Researcher: The target is glyoxalase from Streptomyces alboflavus: MSILKTYARLYADSVEQSLPLLQQLTGSDEPDFRFTDGEVQLVGIGDFLLFAGPPEERAKHMHGSATVVVADLDDLTETLLAAGAVITEAATPAPTGRYLYARHAGGPEVEYVEWTPELVRRVVPR

The starting antibody Fv, with chains H: and L: each numbered sequentially, is: VH: EVQLVESGGGVVQPGRSLRLSCAASEFTVGKYEMHWVRQAPGKGLEWVALIVPGGDDKYYADSVKGRFTISRDNSKNTLYLQMNSLRAEDTAVYYCARHDFDPNFTGKATEVWGQGTTVTVSS VL: EIVMTQSPAFMSATPGDKVNISCKASQDIRNYVNWYQQKPGEAAIFIIQEASILAPGISPRFSGSGYGTDFTLTINNIESEDAAYYFCLQLDVDLYTFGGGTKVEIK

Computed backbone of the complex, before any changes:
């Protein structure tokens, strides 16, 4: 099991209002990725994952405490289940790869993501 | 229109070198993951090499590792494949391809391929 | 190295047929399989992303399925324009490997 990256999740009205400060704070000019899910834009920059859009729409993402990128979701799932976690949203395709949500035993709900090999090569230092 | 045009193919003897070029238009080659793929006569496709956008990280198929080098020159908007120590089995049509890995994803990848340039390695 | 085995190598179909092309990986590659169409003398065209996602601009008559080692490209209501070679490609973590290809002819 390999964790490749962890994102702190942020929720905002728009990318345009929020991105400039994040670029300044992280020293990153370009997001790692940016895509739209319905009316919500998801932007990965530095160690932040920004969910920007109408309050009702972005609220659908607020149940996750963190986003953790792993090398292999199948291996991760085995570890989670052995530790008593529950898969609350099954592995689902996304532009960056695929994701699931799991609730840790007695604890948080976390989004776990497996990136496409292309995105891993772009973002994770060799 | 987004286009890729390969050039530099030809007939060469085993052990010699050849450099292929792939000229890009209407996009910046350095912003995309770029690939070389080859196809031997009457055979299927074989991935050869890729170069990562932004940096210079490079990956090669085992069949060409140590002999081939992928590179790019952003000032000329051109991708290259330097092929050294050529062998008969390197005979193929060589395609360059762009994988659309733009940070502003719309949810689906796209690819653009050139029309290919032919390399023949024979005595 | 991962070996991708395609079958059949050749098939002939009649317009309107439903055809299936198989691609089997020598080890588990999850869903990291793309499919390509190549007409003679042309570069390949990207048609299916990651086992099942239809590429932009590609007819919904094409679909893909599979996970792990067994993958299928399906062409529903096949048309004469679908005559081509079809290739699968594995793209799991390290390297890319194409299958041997399937030639589809339309009568």
């Amino acid at each position: 099991m390999s964790i490749l990256k962890t994102y702190a999740r942020l929720y905002a009205d728009s990318v345009e209002q929020s991105l400039p400060l994040l670029q300044q704070l992280t020293g990153s000019d370009e997001p790692d990725f940016r895509f739209t899910d319905g009316e919500v834009q998801l932007v990965g920059i530095g160690d932040f994952l920004l969910f920007a859009g109408p309050p009702e729409e972005r609220a659908k993402h607020m149940h996750g405490s963190a986003t953790v990128v792993v090398a292999d979701l199948d291996d991760l799932t085995e570890t989670l289940l052995a530790a008593g976690a529950v898969i609350t949203e099954a592995a689902t395709p996304a532009p960056t790869g695929r994701y699931l949500y799991a609730r840790h035993a007695g604890g948080p709900e976390v989004e776990y993501v497996e990136w496409t090999p292309e995105l891993v090569r772009r973002v994770v230092p060799r | 229109e987004v286009q890729l045009v390969e050039s530099g193919g030809g007939v060469v003897q085993p052990g010699r070198s050849l450099r292929l070029s792939c000229a890009a238009s209407e996009f910046t080659v350095g912003k995309y993951e770029m690939h070389w793929v080859r196809q031997a006569p009457g055979k299927g496709l074989e991935w050869v090499a890729l170069i990562v956008p932004g940096g210079d990280d490079k990956y090669y198929a085992d069949s060409v590792k140590g002999r081939f080098t992928i590179s790019r020159d952003n000032s000329k908007n051109t991708l290259y494949l330097q092929m050294n120590s050529l062998r008969a089995e390197d005979t193929a049509v060589y395609y360059c391809a762009r994988h659309d890995f733009d940070p502003n994803f719309t949810g689906k990848a796209t690819e653009v391929w050139g029309q290919g340039t032919t390399v023949t390695v024979s005595s | 190295e991962i070996v991708m085995t395609q079958s059949p190598a050749f098939m002939s179909a009649t317009p309107g047929d439903k055809v299936n092309i198989s691609c089997k990986a020598s080890q588990d590659i999850r869903n990291y399989v793309n499919w390509y169409q190549q007409k003679p003398g042309e570069a390949a065209i990207f048609i299916i992303q990651e086992a099942s996602i239809l590429a932009p601009g590609i007819s919904p008559r094409f679909s893909g399925s599979g996970y792990g080692t067994d993958f299928t490209l399906t062409i529903n209501n096949i048309e004469s324009e679908d005559a081509a070679y079809y290739f699968c490609l594995q793209l799991d973590v390290d390297l890319y490997t194409f299958g041997g290809g399937t030639k589809v002819e339309i009568k």

Modeller: All structures and binding effects here are computed estimates that await experimental confirmation.

Researcher: Will H:N104Y let the binder engage the target more strongly?

Modeller: Yes, more strongly, by prediction. In CDR-H3, H:N104 only grazes the target's R34. The tyrosine rests against R34 and hydrogen-bonds to the backbone of target P31, so its longer reach probably helps. This candidate becomes the template, the design on which further replacements are made.

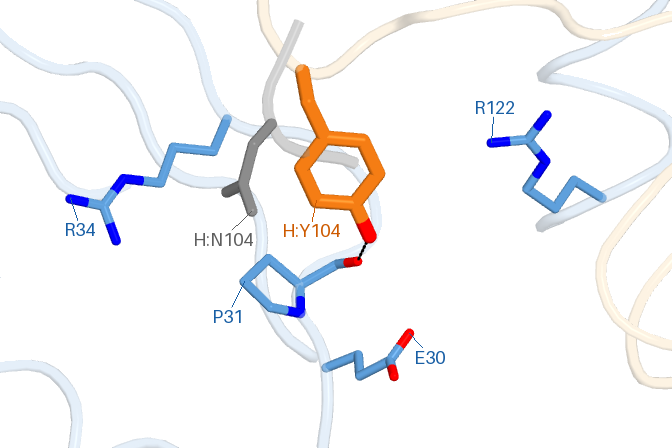
H:N104Y near target E30, P31, R34 and R122, with the old side chain gray, the new one orange and target residues blue. Dashes in these pictures mark polar contacts in a single prediction; the description keeps to bonds found in a majority of the models.

Researcher: If H:Y104D, L:R30S, L:L91Y and L:L95H were the only differences from the template, would binding remain the same?

Modeller: Yes, it is expected to remain about the same, so the template stays. H:D104 gives up the bond to target P31, and serine in CDR-L1 loses the salt bridges to target D72 and E114. In CDR-L3, L:H95 makes no lasting contact, but L:Y91 settles against target P117. H:F105 also gains packing on target F33 and F35, so gains may offset losses.

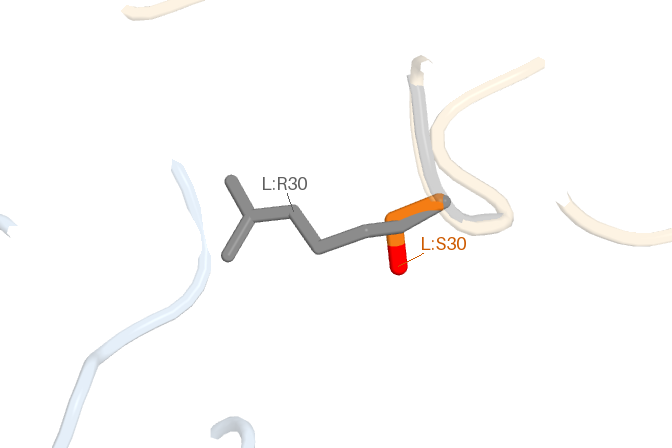
L:R30S, with the old binder laid onto the new pose and no target residue near enough to draw.

Researcher: Do H:F101Q, L:L91E, L:D92N and L:Y96N leave binding intact?

Modeller: Yes, and they improve predicted binding. All four face the target's helix from P117 to R122. Where leucine hardly reached it, L:E91 forms a salt bridge with R121, despite lying near the acidic E118. L:N92 adds a backbone hydrogen bond to R121, while L:N96 loses the tyrosine's bond to it. H:Q101 lies against R122 instead of T116 and E118. The new charge pair plausibly helps, though no replacement is isolated here. All four enter the template.

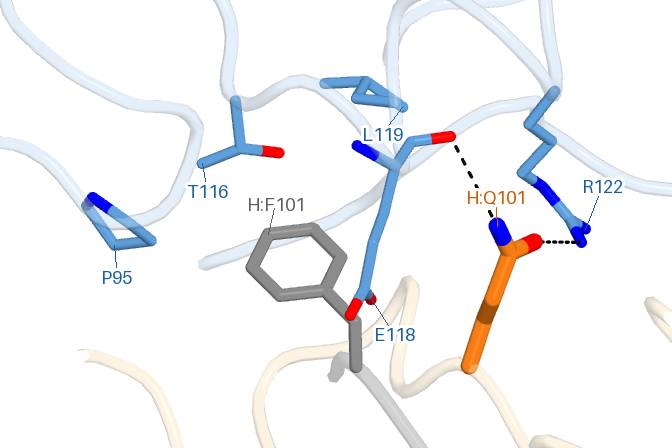
H:F101Q with target P95, T116, E118, L119 and R122.

Researcher: Which better describes the candidate with H:Y104F, L:R30K, L:Y32S and L:E50Y: a stronger binder than the template, or a weaker one?

Modeller: A far weaker one, as modelled. Lacking the hydroxyl, H:F104 loses the template's hydrogen bond to target E30. L:K30 keeps salt bridges to target D72 and D74 but not E114, and the small L:S32 gives up most of the ring's contact with T116 and P117. In CDR-L2, L:Y50 gains a hydrogen bond to target E118, apparently too little compensation. None is kept.

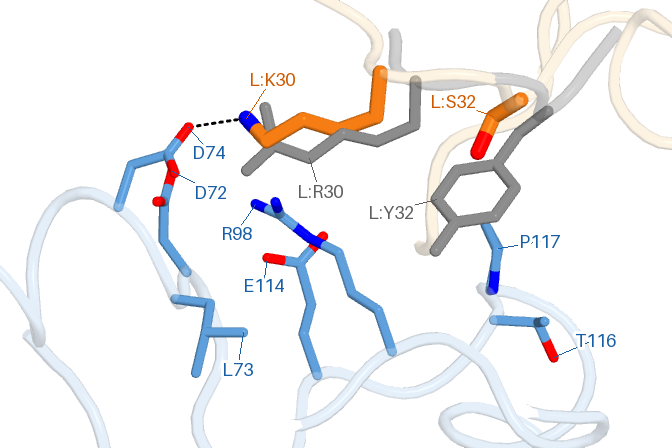
L:R30K and L:Y32S with target D72, D74, R98, E114, T116 and P117.

Researcher: Which direction does affinity move with H:P53H, H:D57S, H:Q101E and L:V93I?

Modeller: Downward, in the prediction, so the template stands. H:H53 gains a hydrogen bond and H:E101 a salt bridge to target R122, while L:I93 covers P117 and V120 as valine did. However, H:S57 in CDR-H2 loses the bond to the backbone of target R126, and H:E101 brings negative charge beside E118. Either could contribute to the drop.

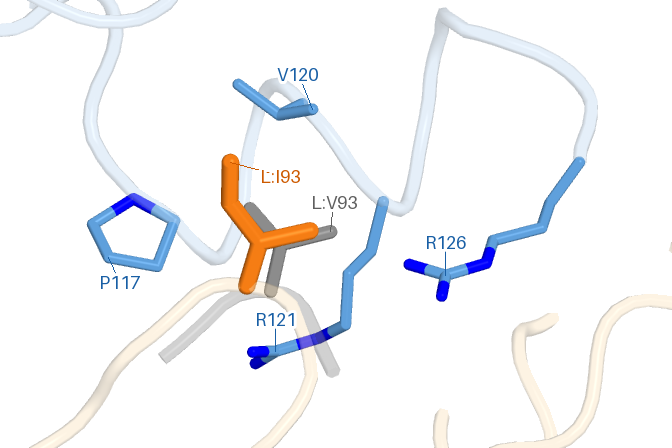
L:V93I with target P117, V120, R121 and R126.

Researcher: True or false: H:P53Y would cost the binder some of its binding.

Modeller: True, predicted binding is reduced, and proline stays. Tyrosine leans on target R122, which proline only brushes, so the contacts do not explain the loss. Proline may help hold CDR-H2 in shape.

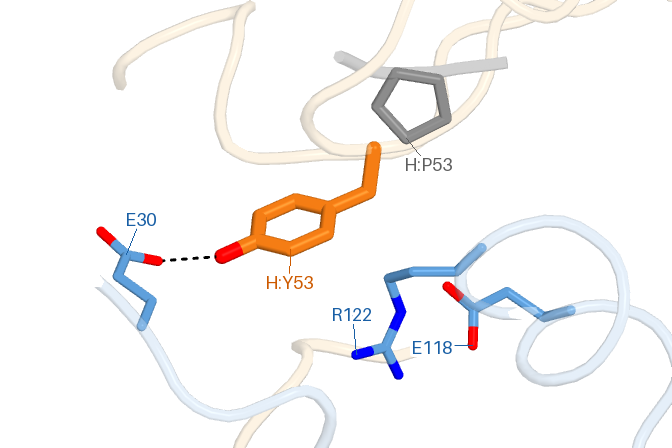
H:P53Y with target E30, E118 and R122.

Researcher: Will L:R30N let the binder engage the target more strongly?

Modeller: No, much less strongly, by prediction. Although close to the target's positive R98, L:R30 forms salt bridges with D72, D74 and E114. The shorter, neutral asparagine offers only a hydrogen bond to E114. New bonds from L:Y32 to target E114 and the W115 backbone seem unable to replace that charge pairing. Arginine stays.

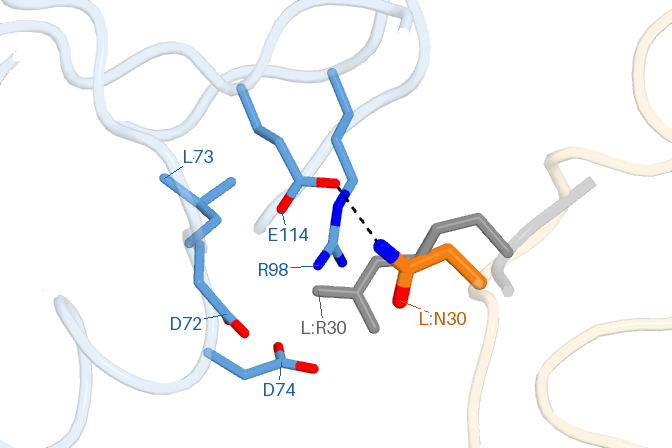
L:R30N with target D72, D74, R98 and E114.

Researcher: If L:N92S were the only difference from the template, would binding remain the same?

Modeller: Yes, computed binding is about the same. Both residues make a backbone hydrogen bond with target R121, which probably explains why the side chain matters little. The template keeps asparagine.

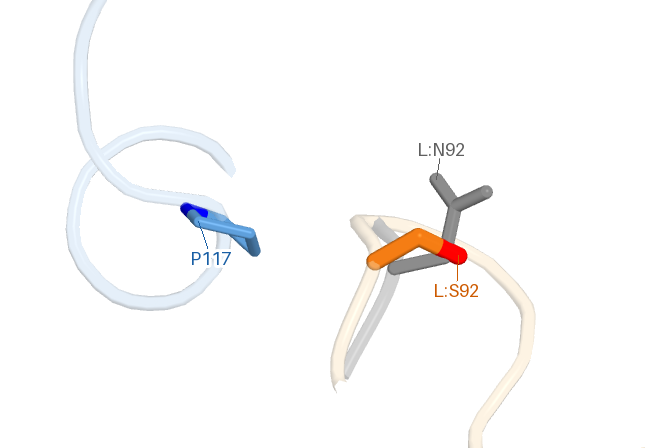
L:N92S with target P117.

Researcher: Does L:R30S on its own leave binding intact?

Modeller: No, it severely impairs predicted binding and is dropped. Serine has no stable contact with the target's acidic D72, D74 and E114, though L:Y32 gains a bond to E114. The earlier candidate containing L:R30S held level, but it had other replacements and a template whose arginine lacked the D74 bridge. The cost appears to depend on that context.

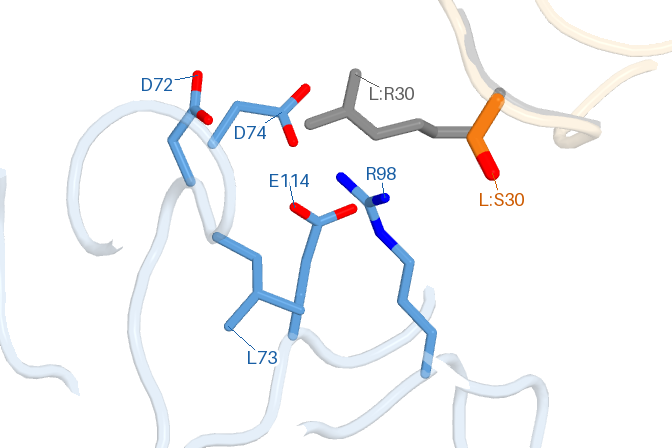
L:R30S with target D72, D74, R98 and E114.

Researcher: Is the candidate with H:Q101F, L:R30K and L:E91L a stronger binder than the template, or a weaker one?

Modeller: A weaker one, as modelled, so it is set aside. H:F101 returns to target T116 and E118, but L:L91 cannot form the salt bridge to R121, and L:K30 bridges only to D72. Target R34 and E30 also lose their hydrogen bonds from H:P103 and H:Y104. In both candidates with L:K30, lysine pairs with less of the acidic patch than arginine's broad guanidinium group does, though its own effect is never isolated.

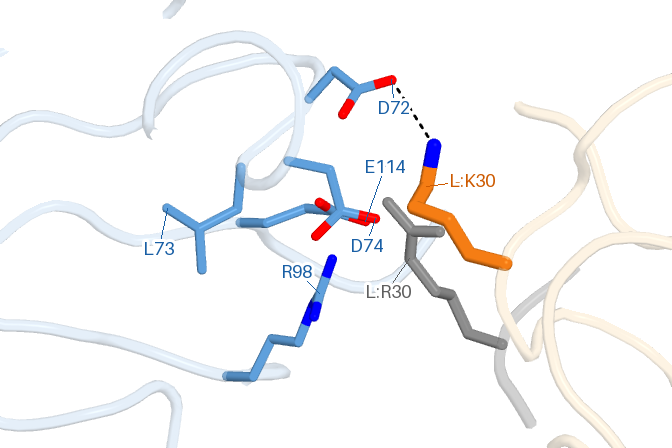
L:R30K with target D72, D74, R98 and E114.

Researcher: Which direction does affinity move with H:V29F, H:D100E and L:I29R?

Modeller: Upward, in the prediction, and all three join the template. None of the old residues holds a contact with the target, and of the new ones only L:R29 skims P117. Elsewhere, H:K31 in CDR-H1 gains a salt bridge to target E30, while H:P103 leaves R122. The benefit may be indirect, through loop positioning, and cannot be assigned to one replacement.

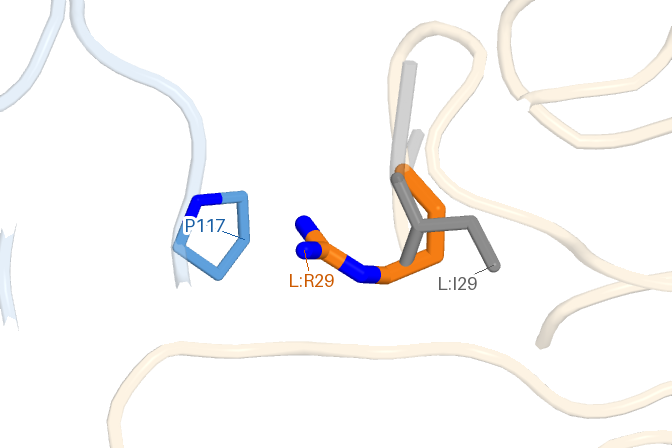
L:I29R with target P117.

Researcher: True or false: L:E91R would cost the binder some of its binding.

Modeller: True, some binding is expected to be lost. The charge reversal trades a salt bridge with target R121 for one with E118, and gives up packing on P117. H:P53 and H:F105 also lose contact with target R122 and F33, respectively. The helix offers both charges, but pairing with R121 seems to suit this position better. Glutamate stays.

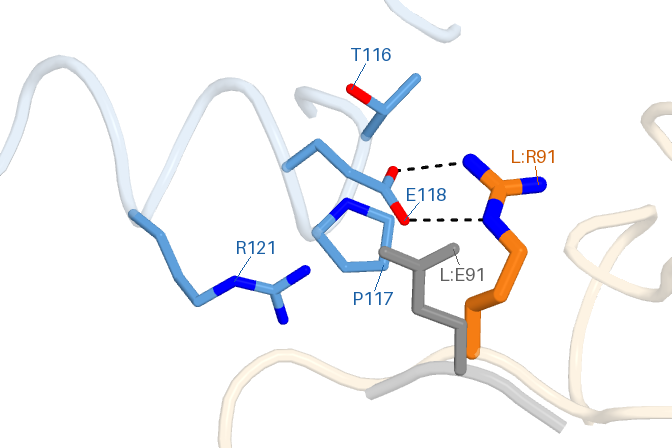
L:E91R with target T116, P117, E118 and R121.

Researcher: Will H:K58P let the binder engage the target more strongly?

Modeller: No, about as strongly, by prediction. This CDR-H2 position makes a backbone hydrogen bond with target R126, and proline preserves it. Neighbouring H:D57 loses its contacts with R126 at no evident cost, which suggests they are dispensable here. The template is unchanged.

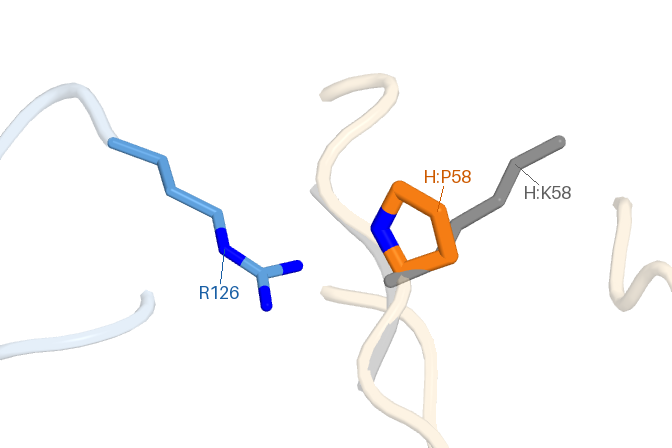
H:K58P with target R126.

Researcher: If H:Q101F, H:Y104D and L:V93L were the only differences from the template, would binding remain the same?

Modeller: No, computed binding decreases, and none is kept. H:F101 spreads over target E118, L119 and R122, where glutamine now meets just E118, and L:L93 shifts its packing from P117 toward R121. H:D104 gains a salt bridge to target R34 but loses the hydrogen bond to E30. The bridge from H:K31 to E30 also goes, as does the contact of H:F105 with F33. These losses may outweigh the gains.

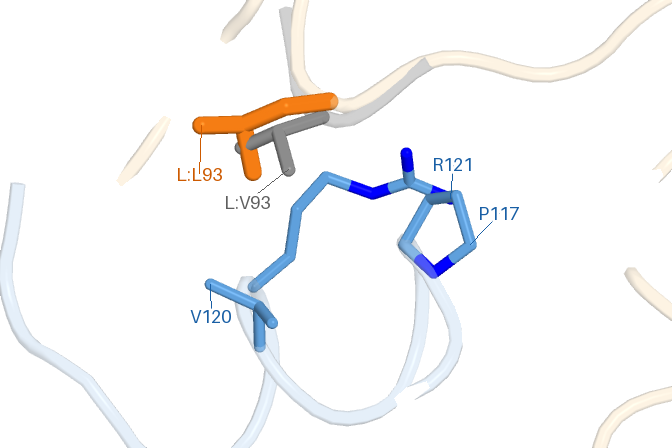
L:V93L with target P117, V120 and R121.

Researcher: Which design is best overall?

Modeller: The template carrying H:V29F, H:D100E, H:F101Q, H:N104Y, L:I29R, L:L91E, L:D92N and L:Y96N. It is predicted to bind far better than the start, with a confidently modelled interface: VH: EVQLVESGGGVVQPGRSLRLSCAASEFTFGKYEMHWVRQAPGKGLEWVALIVPGGDDKYYADSVKGRFTISRDNSKNTLYLQMNSLRAEDTAVYYCARHEQDPYFTGKATEVWGQGTTVTVSS VL: EIVMTQSPAFMSATPGDKVNISCKASQDRRNYVNWYQQKPGEAAIFIIQEASILAPGISPRFSGSGYGTDFTLTINNIESEDAAYYFCLQENVDLNTFGGGTKVEIK

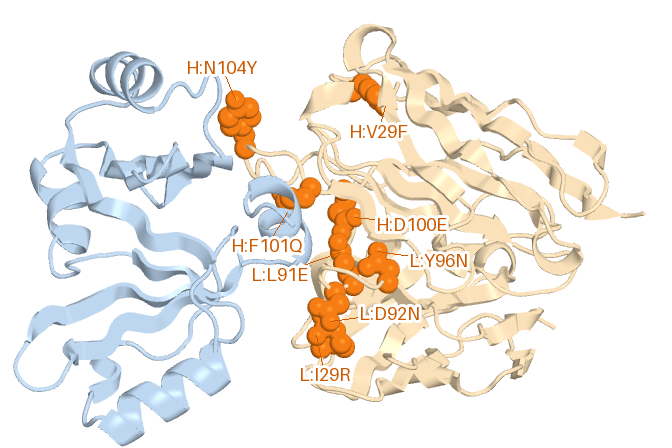
The final complex, with the target pale blue, the binder pale orange and side chains that differ from the start as orange spheres.

Researcher: What does this target want from a binder?

Modeller: The predictions most clearly favor arginine at L:30, facing the target's D72, D74 and E114. On the helix, they favor acidic partners for target R121, supplied by L:E91 and H:E33, with H:L50, H:V52 and H:Y59 packed around it and L:Y32 and L:V93 against P117. In CDR-H3 they favor aromatics: H:Y104 lies along target R34 and joins H:K31 in holding E30, while H:F105, never varied, covers F33, F35, P95 and T96.

The backbone contacts at L:92 and H:58 tolerate serine and proline, respectively. The predictions argue against short neutral residues at L:30, arginine at L:91 and tyrosine in place of H:P53, even where the replacement brings a new contact.